The target is a DUF2442 domain-containing protein from Actinomycetota.
Target sequence: MTDLHPIVDVVAVRVLSRYIIEVTFADDEVKVIDLEPVLWGEAFAPLVADYELFKAVRVDPDAGTIVWPNGADISPRMLHEKGRPAVPHRHHSTT
Starting binder sequence: SERRERERERRRQRIRRRLREALENNGLIDGMFNYKEYARIIDVLVDLSDEEVERIIRRIVRALQ

In silico complex, binder last:
């Protein structure tokens, strides 16, 4: 249940590869999630079939989370619980 | 005007958030939300008062439990 773990909004998203996204939360936590295990069923099947649609994910600040153009969204709670801490190599872009 | 339409769109997204939260908090979805299943009712809700929106969302949750 979500009543024991307050959820913060998602404020940024980046597609890393097919099914894999990086999200940033309002508390500056960054997580990487492999969405393949959860992109099934009628609501999310189009995201598997159409990678251009998958890549079009964006944050809607009023929804407080990521949204796809077909109207699918995933709650911040789920993204936070399923995500893994991001590898910080992006901070050190020295090239 | 463009300002009014943008404000209406922002309100639509806040209402979808409220509905998603209500469904998730009541165990009716597992965090995976399809806005299109609710788009027609959300279009109605966007023109109602906040009090009416909350009342209708509660009714939707009850109907699905």
């Amino acid at each position: 249940m979500t009543d024991l773990h307050p959820i913060v909004d998602v404020v940024a998203v980046r597609v890393l590869s097919r099914y894999i996204i990086e999200v940033t939360f309002a508390d500056d936590e960054v997580k990487v999630i492999d969405l393949e295990p959860v992109l099934w069923g009628e609501a999310f099947a189009p995201l598997v079939a159409d990678y251009e649609l998958f890549k079009a994910v964006r944050v809607d600040p009023d929804a407080g989370t990521i949204v796809w153009p077909n109207g699918a969204d995933i709650s911040p709670r789920m993204l936070h619980e399923k995500g893994r801490p991001a590898v910080p190599h992006r901070h050190h872009s020295t090239t | 005007s463009e300002r009014r339409e943008r404000e209406r769109e922002r309100r639509r997204q806040r209402i979808r958030r409220r509905l998603r939260e209500a469904l998730e908090n009541n165990g009716l979805i597992d965090g995976m939300f399809n806005y299109k299943e609710y788009a027609r009712i959300i279009d109605v809700l966007v023109d109602l008062s906040d009090e009416e929106v909350e009342r209708i969302i509660r009714r939707i949750v009850r109907a699905l439990q």
No laboratory measurement stands behind what follows: the structures are computed, and each effect is called from how a structure prediction model rates the interface.

Trial 1. Characterise the effect of Gly31His + Met32Trp + Phe33His on the starting binder's binding to the target.

Prediction: unfavourable; binding suffers badly, and the starting design stays the running best. In that design, binder Gly31, in a loop, forms a backbone-to-backbone hydrogen bond with target Ser75. Met32, in the short strand that follows, sits among target Val38, Phe44, Ile74 and Met78, and Phe33 pairs backbone to backbone with target Asp73. The model finds no reliable placement for the variant, so its new contacts can't be read. Bulky rings replacing a bare glycine and a flexible methionine may be hard to fit, but the three substitutions can't be separated.

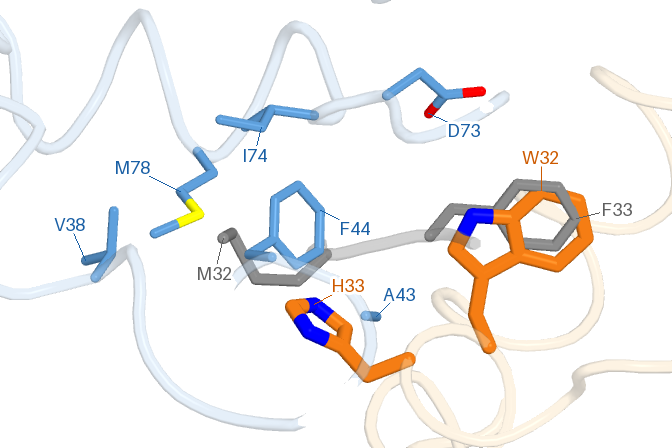
Met32Trp and Phe33His laid onto the earlier design's pose, with the old side chains gray, the new ones orange and target residues including Val38, Phe44, Asp73, Ile74 and Met78 blue. In every panel, a dashed line is a polar contact in that particular model; the discussion ignores those that don't recur across predictions.

Trial 2. Is binding lost when the running best takes on Arg14Asn + Lys36Tyr?

Prediction: yes, binding declines, clearly though not drastically, and neither substitution is kept. Binder Arg14, on helix 1, forms a salt bridge with target Asp62. Asn14 is shorter and uncharged, and has only a marginal contact with that aspartate. At the start of helix 2, Tyr36 still rests against target Asn70, as Lys36 does. The lost charge pair is the likelier cause, though the trial doesn't isolate it.

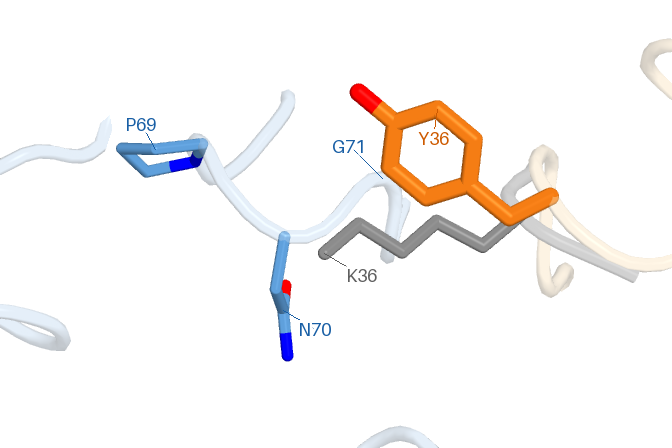
Lys36Tyr beside target Pro69, Asn70 and Gly71.

Trial 3. True or false: Lys36Gln + Arg59Glu would boost the running best's affinity for the target.

Prediction: true; affinity goes up, by a large margin, and both substitutions carry forward. Binder Lys36 lies against target Asn70, whereas the side chain of Gln36 hydrogen-bonds to that residue's backbone. Residue 59, on helix 3, has no steady contact with the target before or after. The new hydrogen bond may help, since glutamine is polar without carrying a charge, but the share owed to Arg59Glu remains unknown.

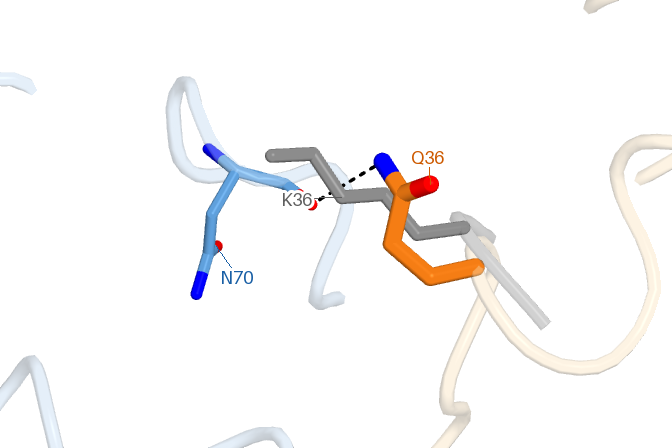
Lys36Gln beside target Asn70.

Trial 4. My supervisor asked me to check this, so I would be grateful for your help: is the Met32Phe + Gln36Met version a better binder than the running best?

Prediction: no, it's a much poorer binder, and the running best is unchanged. Phe32 keeps all four of Met32's neighbours on the target: Val38, Phe44, Ile74 and Met78. Met36, by contrast, gives up Gln36's hydrogen bond to the backbone of target Asn70 and is left with only a faint contact there. A nonpolar side chain can't replace that bond, which may contribute, but the contacts alone don't account for so large a drop.

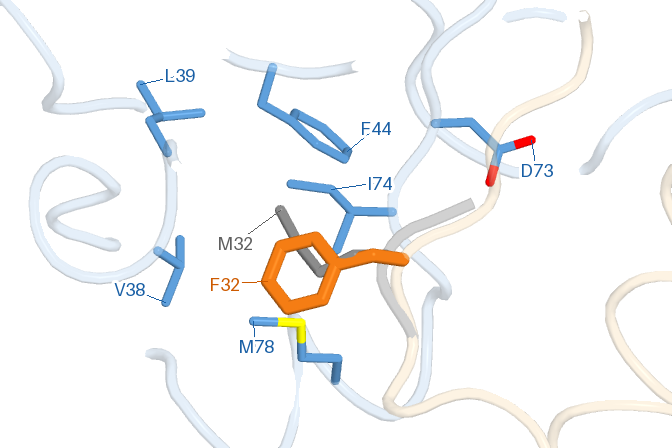
Met32Phe among target Val38, Phe44, Ile74 and Met78.

Trial 5. Predict the outcome of Arg14Gly + Arg16Trp + Met32Gln, made on the running best, for complex formation with the target.

Prediction: complex formation is strongly disfavoured, and nothing is carried forward. Binder Arg14 pairs with target Asp62. Arg16, also on helix 1, forms a salt bridge with target Asp73 and a side-chain hydrogen bond to the backbone of Gly71. Met32 fills its nonpolar site. No trustworthy pose emerges for the variant. The set removes two positive charges that face acids and puts a polar amide among nonpolar side chains; any of these could hurt, and the trial can't rank them.

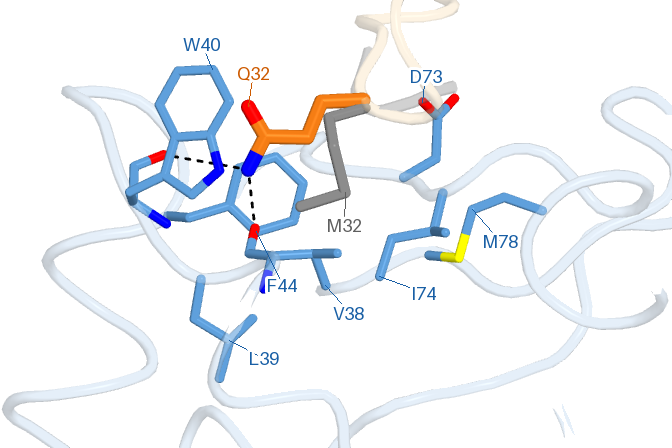
Met32Gln near target Val38, Phe44, Ile74 and Met78.

Trial 6. Characterise the effect of Arg20Gln + Asp30Asn on the running best's binding to the target.

Prediction: unfavourable; binding suffers severely, and the running best stands. Binder Arg20, further along helix 1, does several jobs: a salt bridge with target Asp73, a side-chain hydrogen bond to the backbone of Ala63, and contact with Ser75. Asp30, in the loop, only grazes target Met78. The variant's pose is too uncertain to interpret. Glutamine is neutral and can't form the salt bridge, which makes position 20 the more likely source of trouble, though not a proven one.

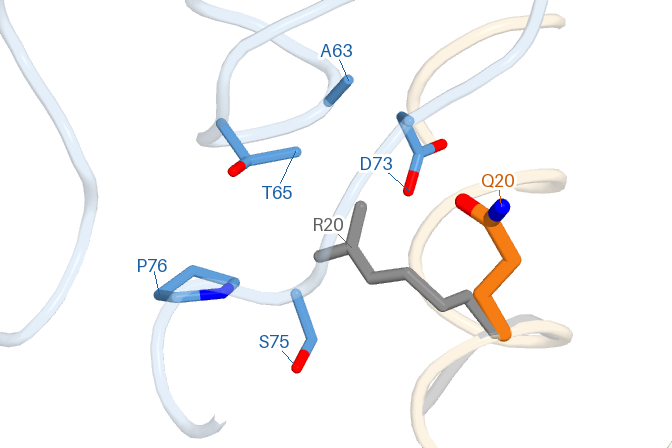
Arg20Gln laid onto the earlier design's pose, near target Ala63, Asp73 and Ser75.

Trial 7. Is binding lost when Arg10Tyr + Asp30Glu is made on the running best?

Prediction: yes, binding declines steeply, and both substitutions are dropped. Binder Arg10, near the start of helix 1, lies against target Asp62, while Asp30 has just a slight contact with Met78. Again the model settles on no dependable arrangement. Tyr10 lacks the positive charge that suits an acidic neighbour, whereas Glu30 keeps the charge of Asp30. That points towards position 10, but only as an inference.

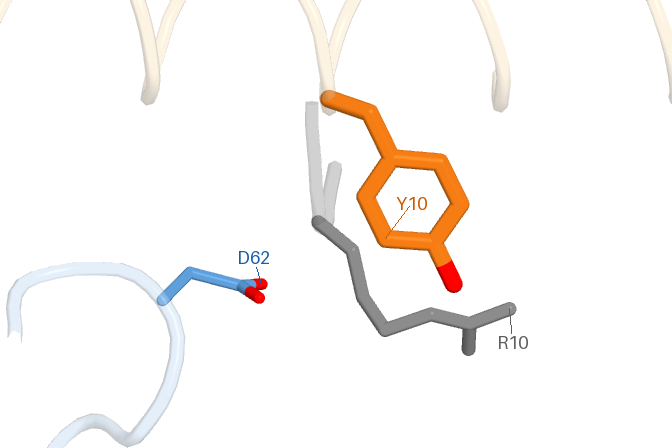
Arg10Tyr beside target Asp62.

Trial 8. True or false: Arg17Lys + Glu54Gln would boost the running best's affinity for the target.

Prediction: true; affinity goes up, by a clear margin, and both substitutions join the running best. Lys17, on helix 1, keeps the salt bridge with target Asp9 and the contact with Ala63 that Arg17 has, as expected when one positive charge replaces another. Residue 54, on helix 3, has no steady target contact either way. Elsewhere, binder Arg16 now touches target Val67 and Tyr35 gains a backbone-to-backbone hydrogen bond with Gly71, while binder Glu21 comes close to Asp9, a pairing of like charges. Which substitution brings the gain isn't clear.

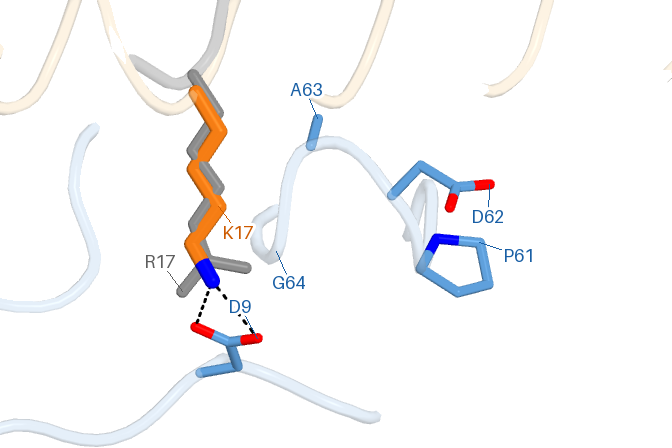
Arg17Lys near target Asp9, Asp62 and Ala63.

Trial 9. My supervisor has another one to check: is the Arg14Lys + Gly31Arg version a better binder than the running best?

Prediction: no, it's a far poorer binder, and the running best is retained. Binder Arg14 pairs with target Asp62, and Gly31 bonds through its backbone to Ser75. With no credible pose for the variant, the fate of both contacts is unknown. Lys14 at least preserves the positive charge, so the large, charged side chain arriving where glycine has none is the more natural suspect.

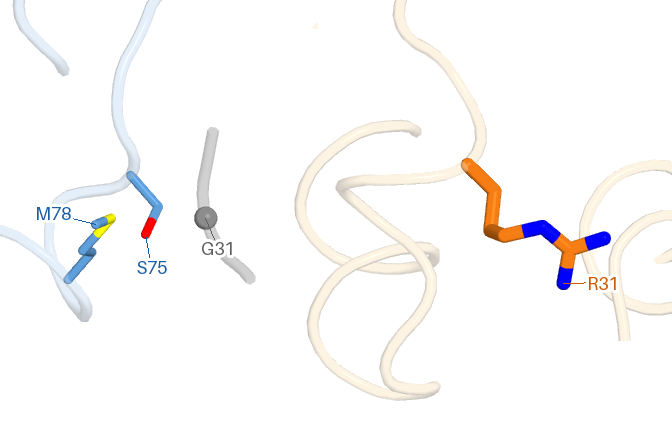
Gly31Arg laid onto the earlier design's pose, near target Ser75 and Met78.

Trial 10. Predict the outcome of Gln13Arg + Met32Trp, made on the running best, for complex formation with the target.

Prediction: complex formation is strongly disfavoured, and neither substitution is kept. Binder Gln13, on helix 1, lies against target Asp60, Asp62 and Ala63, and Met32 occupies its usual nonpolar site. The variant has no well-defined pose. On charge alone, an arginine near two aspartates should be welcome, so suspicion falls on the bulkier Trp32, which also fares badly in Trial 1. In both trials, though, it has company.

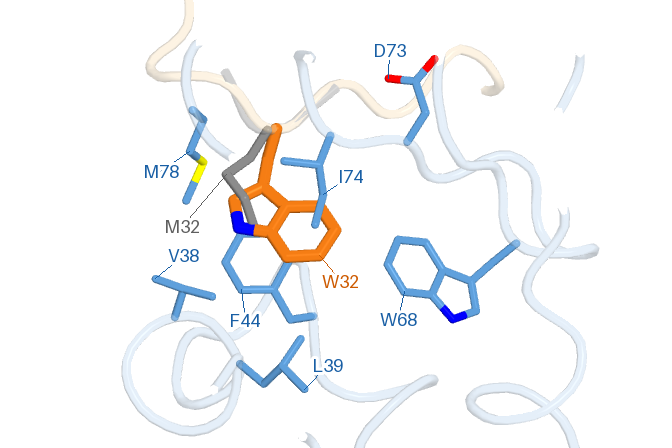
Met32Trp near target Val38, Phe44, Ile74 and Met78.

Trial 11. Characterise the effect of Gln13His + Lys17Pro on the running best's binding to the target.

Prediction: unfavourable; binding suffers heavily, and the running best remains. His13 keeps its contact with target Asp62 but loses Asp60 and Ala63. Pro17 still touches Ala63 but, having no charge, loses the salt bridge with Asp9. The damage spreads: binder Arg10 and Arg14 both let go of Asp62, while Asn34 gains contacts with target Gly71 and Ala72. Proline generally disrupts the middle of a helix, which would fit these wider losses.

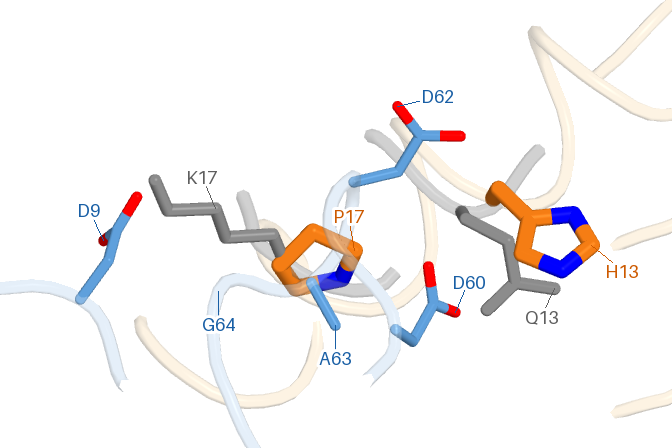
Gln13His and Lys17Pro near target Asp9, Asp60, Asp62 and Ala63.

Trial 12. Is binding lost when the running best receives Arg14Trp + Glu24Gln + Phe33Leu?

Prediction: yes, binding declines sharply, and all three substitutions are left behind. Binder Arg14 forms its salt bridge with target Asp62. Glu24, towards the end of helix 1, hydrogen-bonds to Ser75 and touches Arg77. Phe33 makes its backbone pairing with Asp73 and also rests against it. The variant can't be placed with any assurance. Both helix substitutions remove a charge that sits near an opposite one on the target, a plausible but unseparated cause.

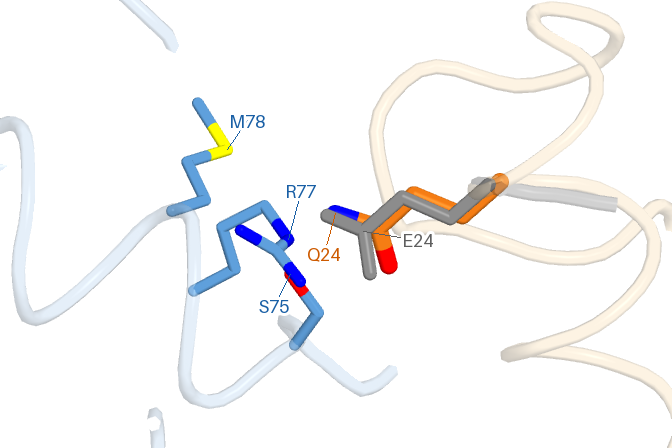
Glu24Gln laid onto the earlier design's pose, near target Ser75, Arg77 and Met78.

Trial 13. True or false: Glu37Lys + Ala39Lys + Arg40Pro would boost the running best's affinity for the target.

Prediction: true; affinity goes up, clearly, and all three substitutions carry forward. These helix 2 positions have no steady contact with the target, before or after. The one change seen at the interface is a loss: binder Gln36 no longer hydrogen-bonds to the backbone of target Asn70. The contacts therefore don't explain the gain, and nothing shows which substitution matters.

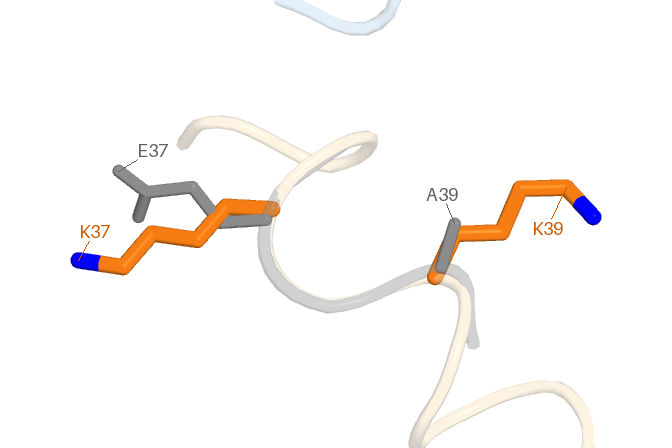
Glu37Lys and Ala39Lys on the binder's helix 2, with no target residue close enough to be drawn.

Trial 14. One more query from my supervisor: is the Arg20Asp + Asn34Ser version a better binder than the running best?

Prediction: no, it's a much poorer binder, and the running best holds. Binder Arg20 forms a salt bridge with target Asp73, hydrogen-bonds to the backbone of Ala63, and touches Thr65 and Ser75. Asn34, in the short strand, lies against Ala43. No firm pose is found for the variant. Asp20 reverses the charge, so it would be expected to repel Asp73 where arginine attracts it; the part played by Ser34 is unresolved.

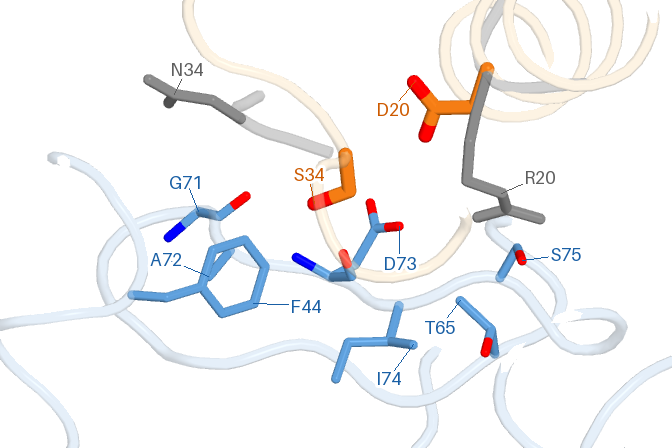
Arg20Asp and Asn34Ser laid onto the earlier design's pose, near target residues including Thr65, Asp73 and Ser75.

Trial 15. Predict the outcome of Arg10Thr + Gly31Ile, made on the running best, for complex formation with the target.

Prediction: complex formation is strongly disfavoured, and both substitutions are discarded. Thr10 still touches target Asp62, but without a charge. Ile31 keeps the backbone bond to Ser75 and even adds contacts with Val38, Ile74 and Met78. Meanwhile, binder Met32 loses Met78, Arg20 exchanges Ser75 for Pro76, and Tyr35 loses its backbone bond to Gly71. The added bulk at position 31 may be displacing neighbours, so extra contacts needn't mean a better interface.

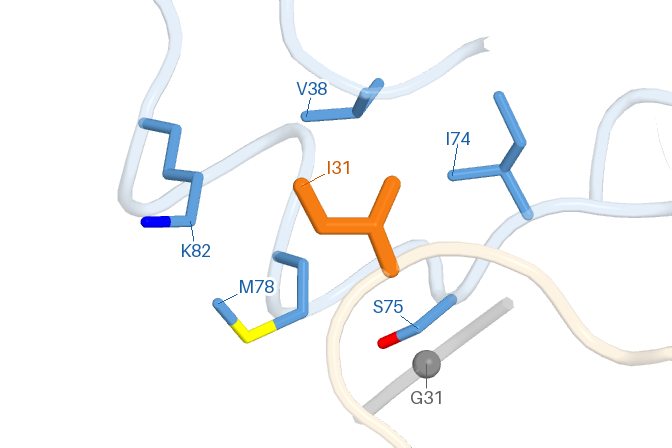
Gly31Ile near target Val38, Ile74, Ser75 and Met78.

Trial 16. Characterise the effect of Arg10Asn + Tyr35His on the running best's binding to the target.

Prediction: unfavourable; binding suffers greatly, and neither substitution is adopted. Asn10 stays against target Asp62 but brings no positive charge. His35, at the start of helix 2, still touches Gly71 but loses the backbone-to-backbone hydrogen bond that Tyr35 makes there. Binder Arg16 also loses its contact with Asp73. The missing charge and the missing backbone bond could each contribute.

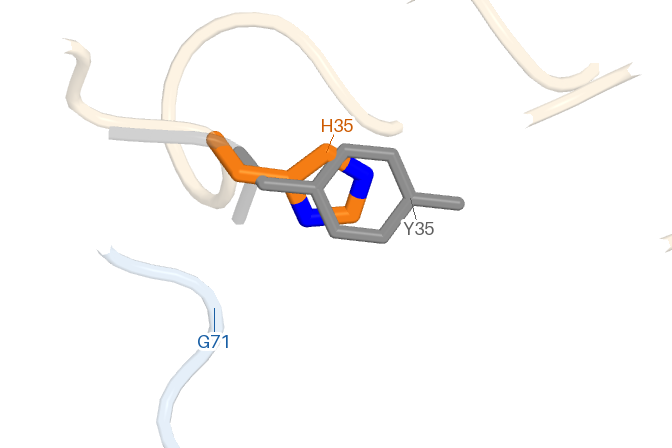
Tyr35His beside target Gly71.

The overall best is therefore the design from Trial 13, which is predicted to be far better than the start. It carries Arg17Lys, Lys36Gln, Glu37Lys, Ala39Lys, Arg40Pro, Glu54Gln and Arg59Glu.
Final binder sequence: SERRERERERRRQRIRKRLREALENNGLIDGMFNYQKYKPIIDVLVDLSDEEVQRIIREIVRALQ

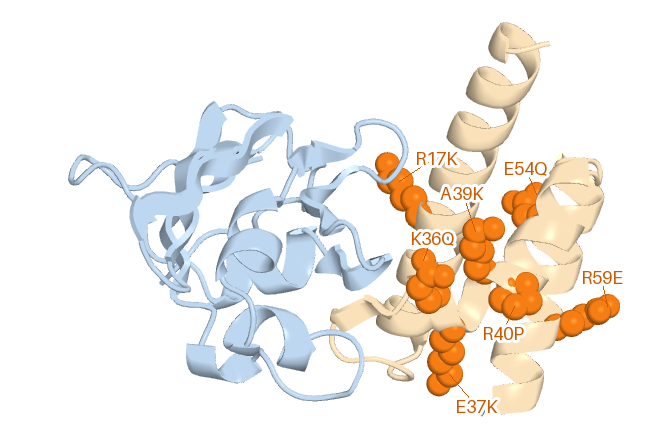
The whole final complex, with the target pale blue, the binder pale orange and the side chains that differ from the start shown as orange spheres.

What does this target want from a binder? The predictions favor a helix 1 rich in positive charge, facing the target's aspartates. Arginine suits positions 10 and 14 beside Asp62, and positions 16 and 20 beside Asp73. Every neutral or acidic replacement tried at these positions belongs to a losing trial, though always in company. Position 17 accepts lysine in place of arginine opposite Asp9; proline there is best avoided. Gln13 and Glu24 are best kept as they are, Gln13 beside Asp60 and Asp62, and Glu24 beside Ser75 and Arg77.

In the loop and short strand, the predictions favor glycine at 31, since histidine, arginine and isoleucine all appear in losing sets. They also favor methionine at 32, among Val38, Phe44, Ile74 and Met78; tryptophan, glutamine and even the well-placed phenylalanine accompany large losses. Phe33 and Tyr35 are worth keeping, along with their backbone bonds to Asp73 and Gly71.

Position 36 is less settled. Glutamine arrives with a large gain, yet its hydrogen bond later disappears in a design that is predicted to be better still. Substitutions away from the interface, on helices 2 and 3, accompany every improvement, so those surfaces merit exploring even though the contacts don't say why. None of these lessons comes from a substitution tested alone, so each is a lead to test singly.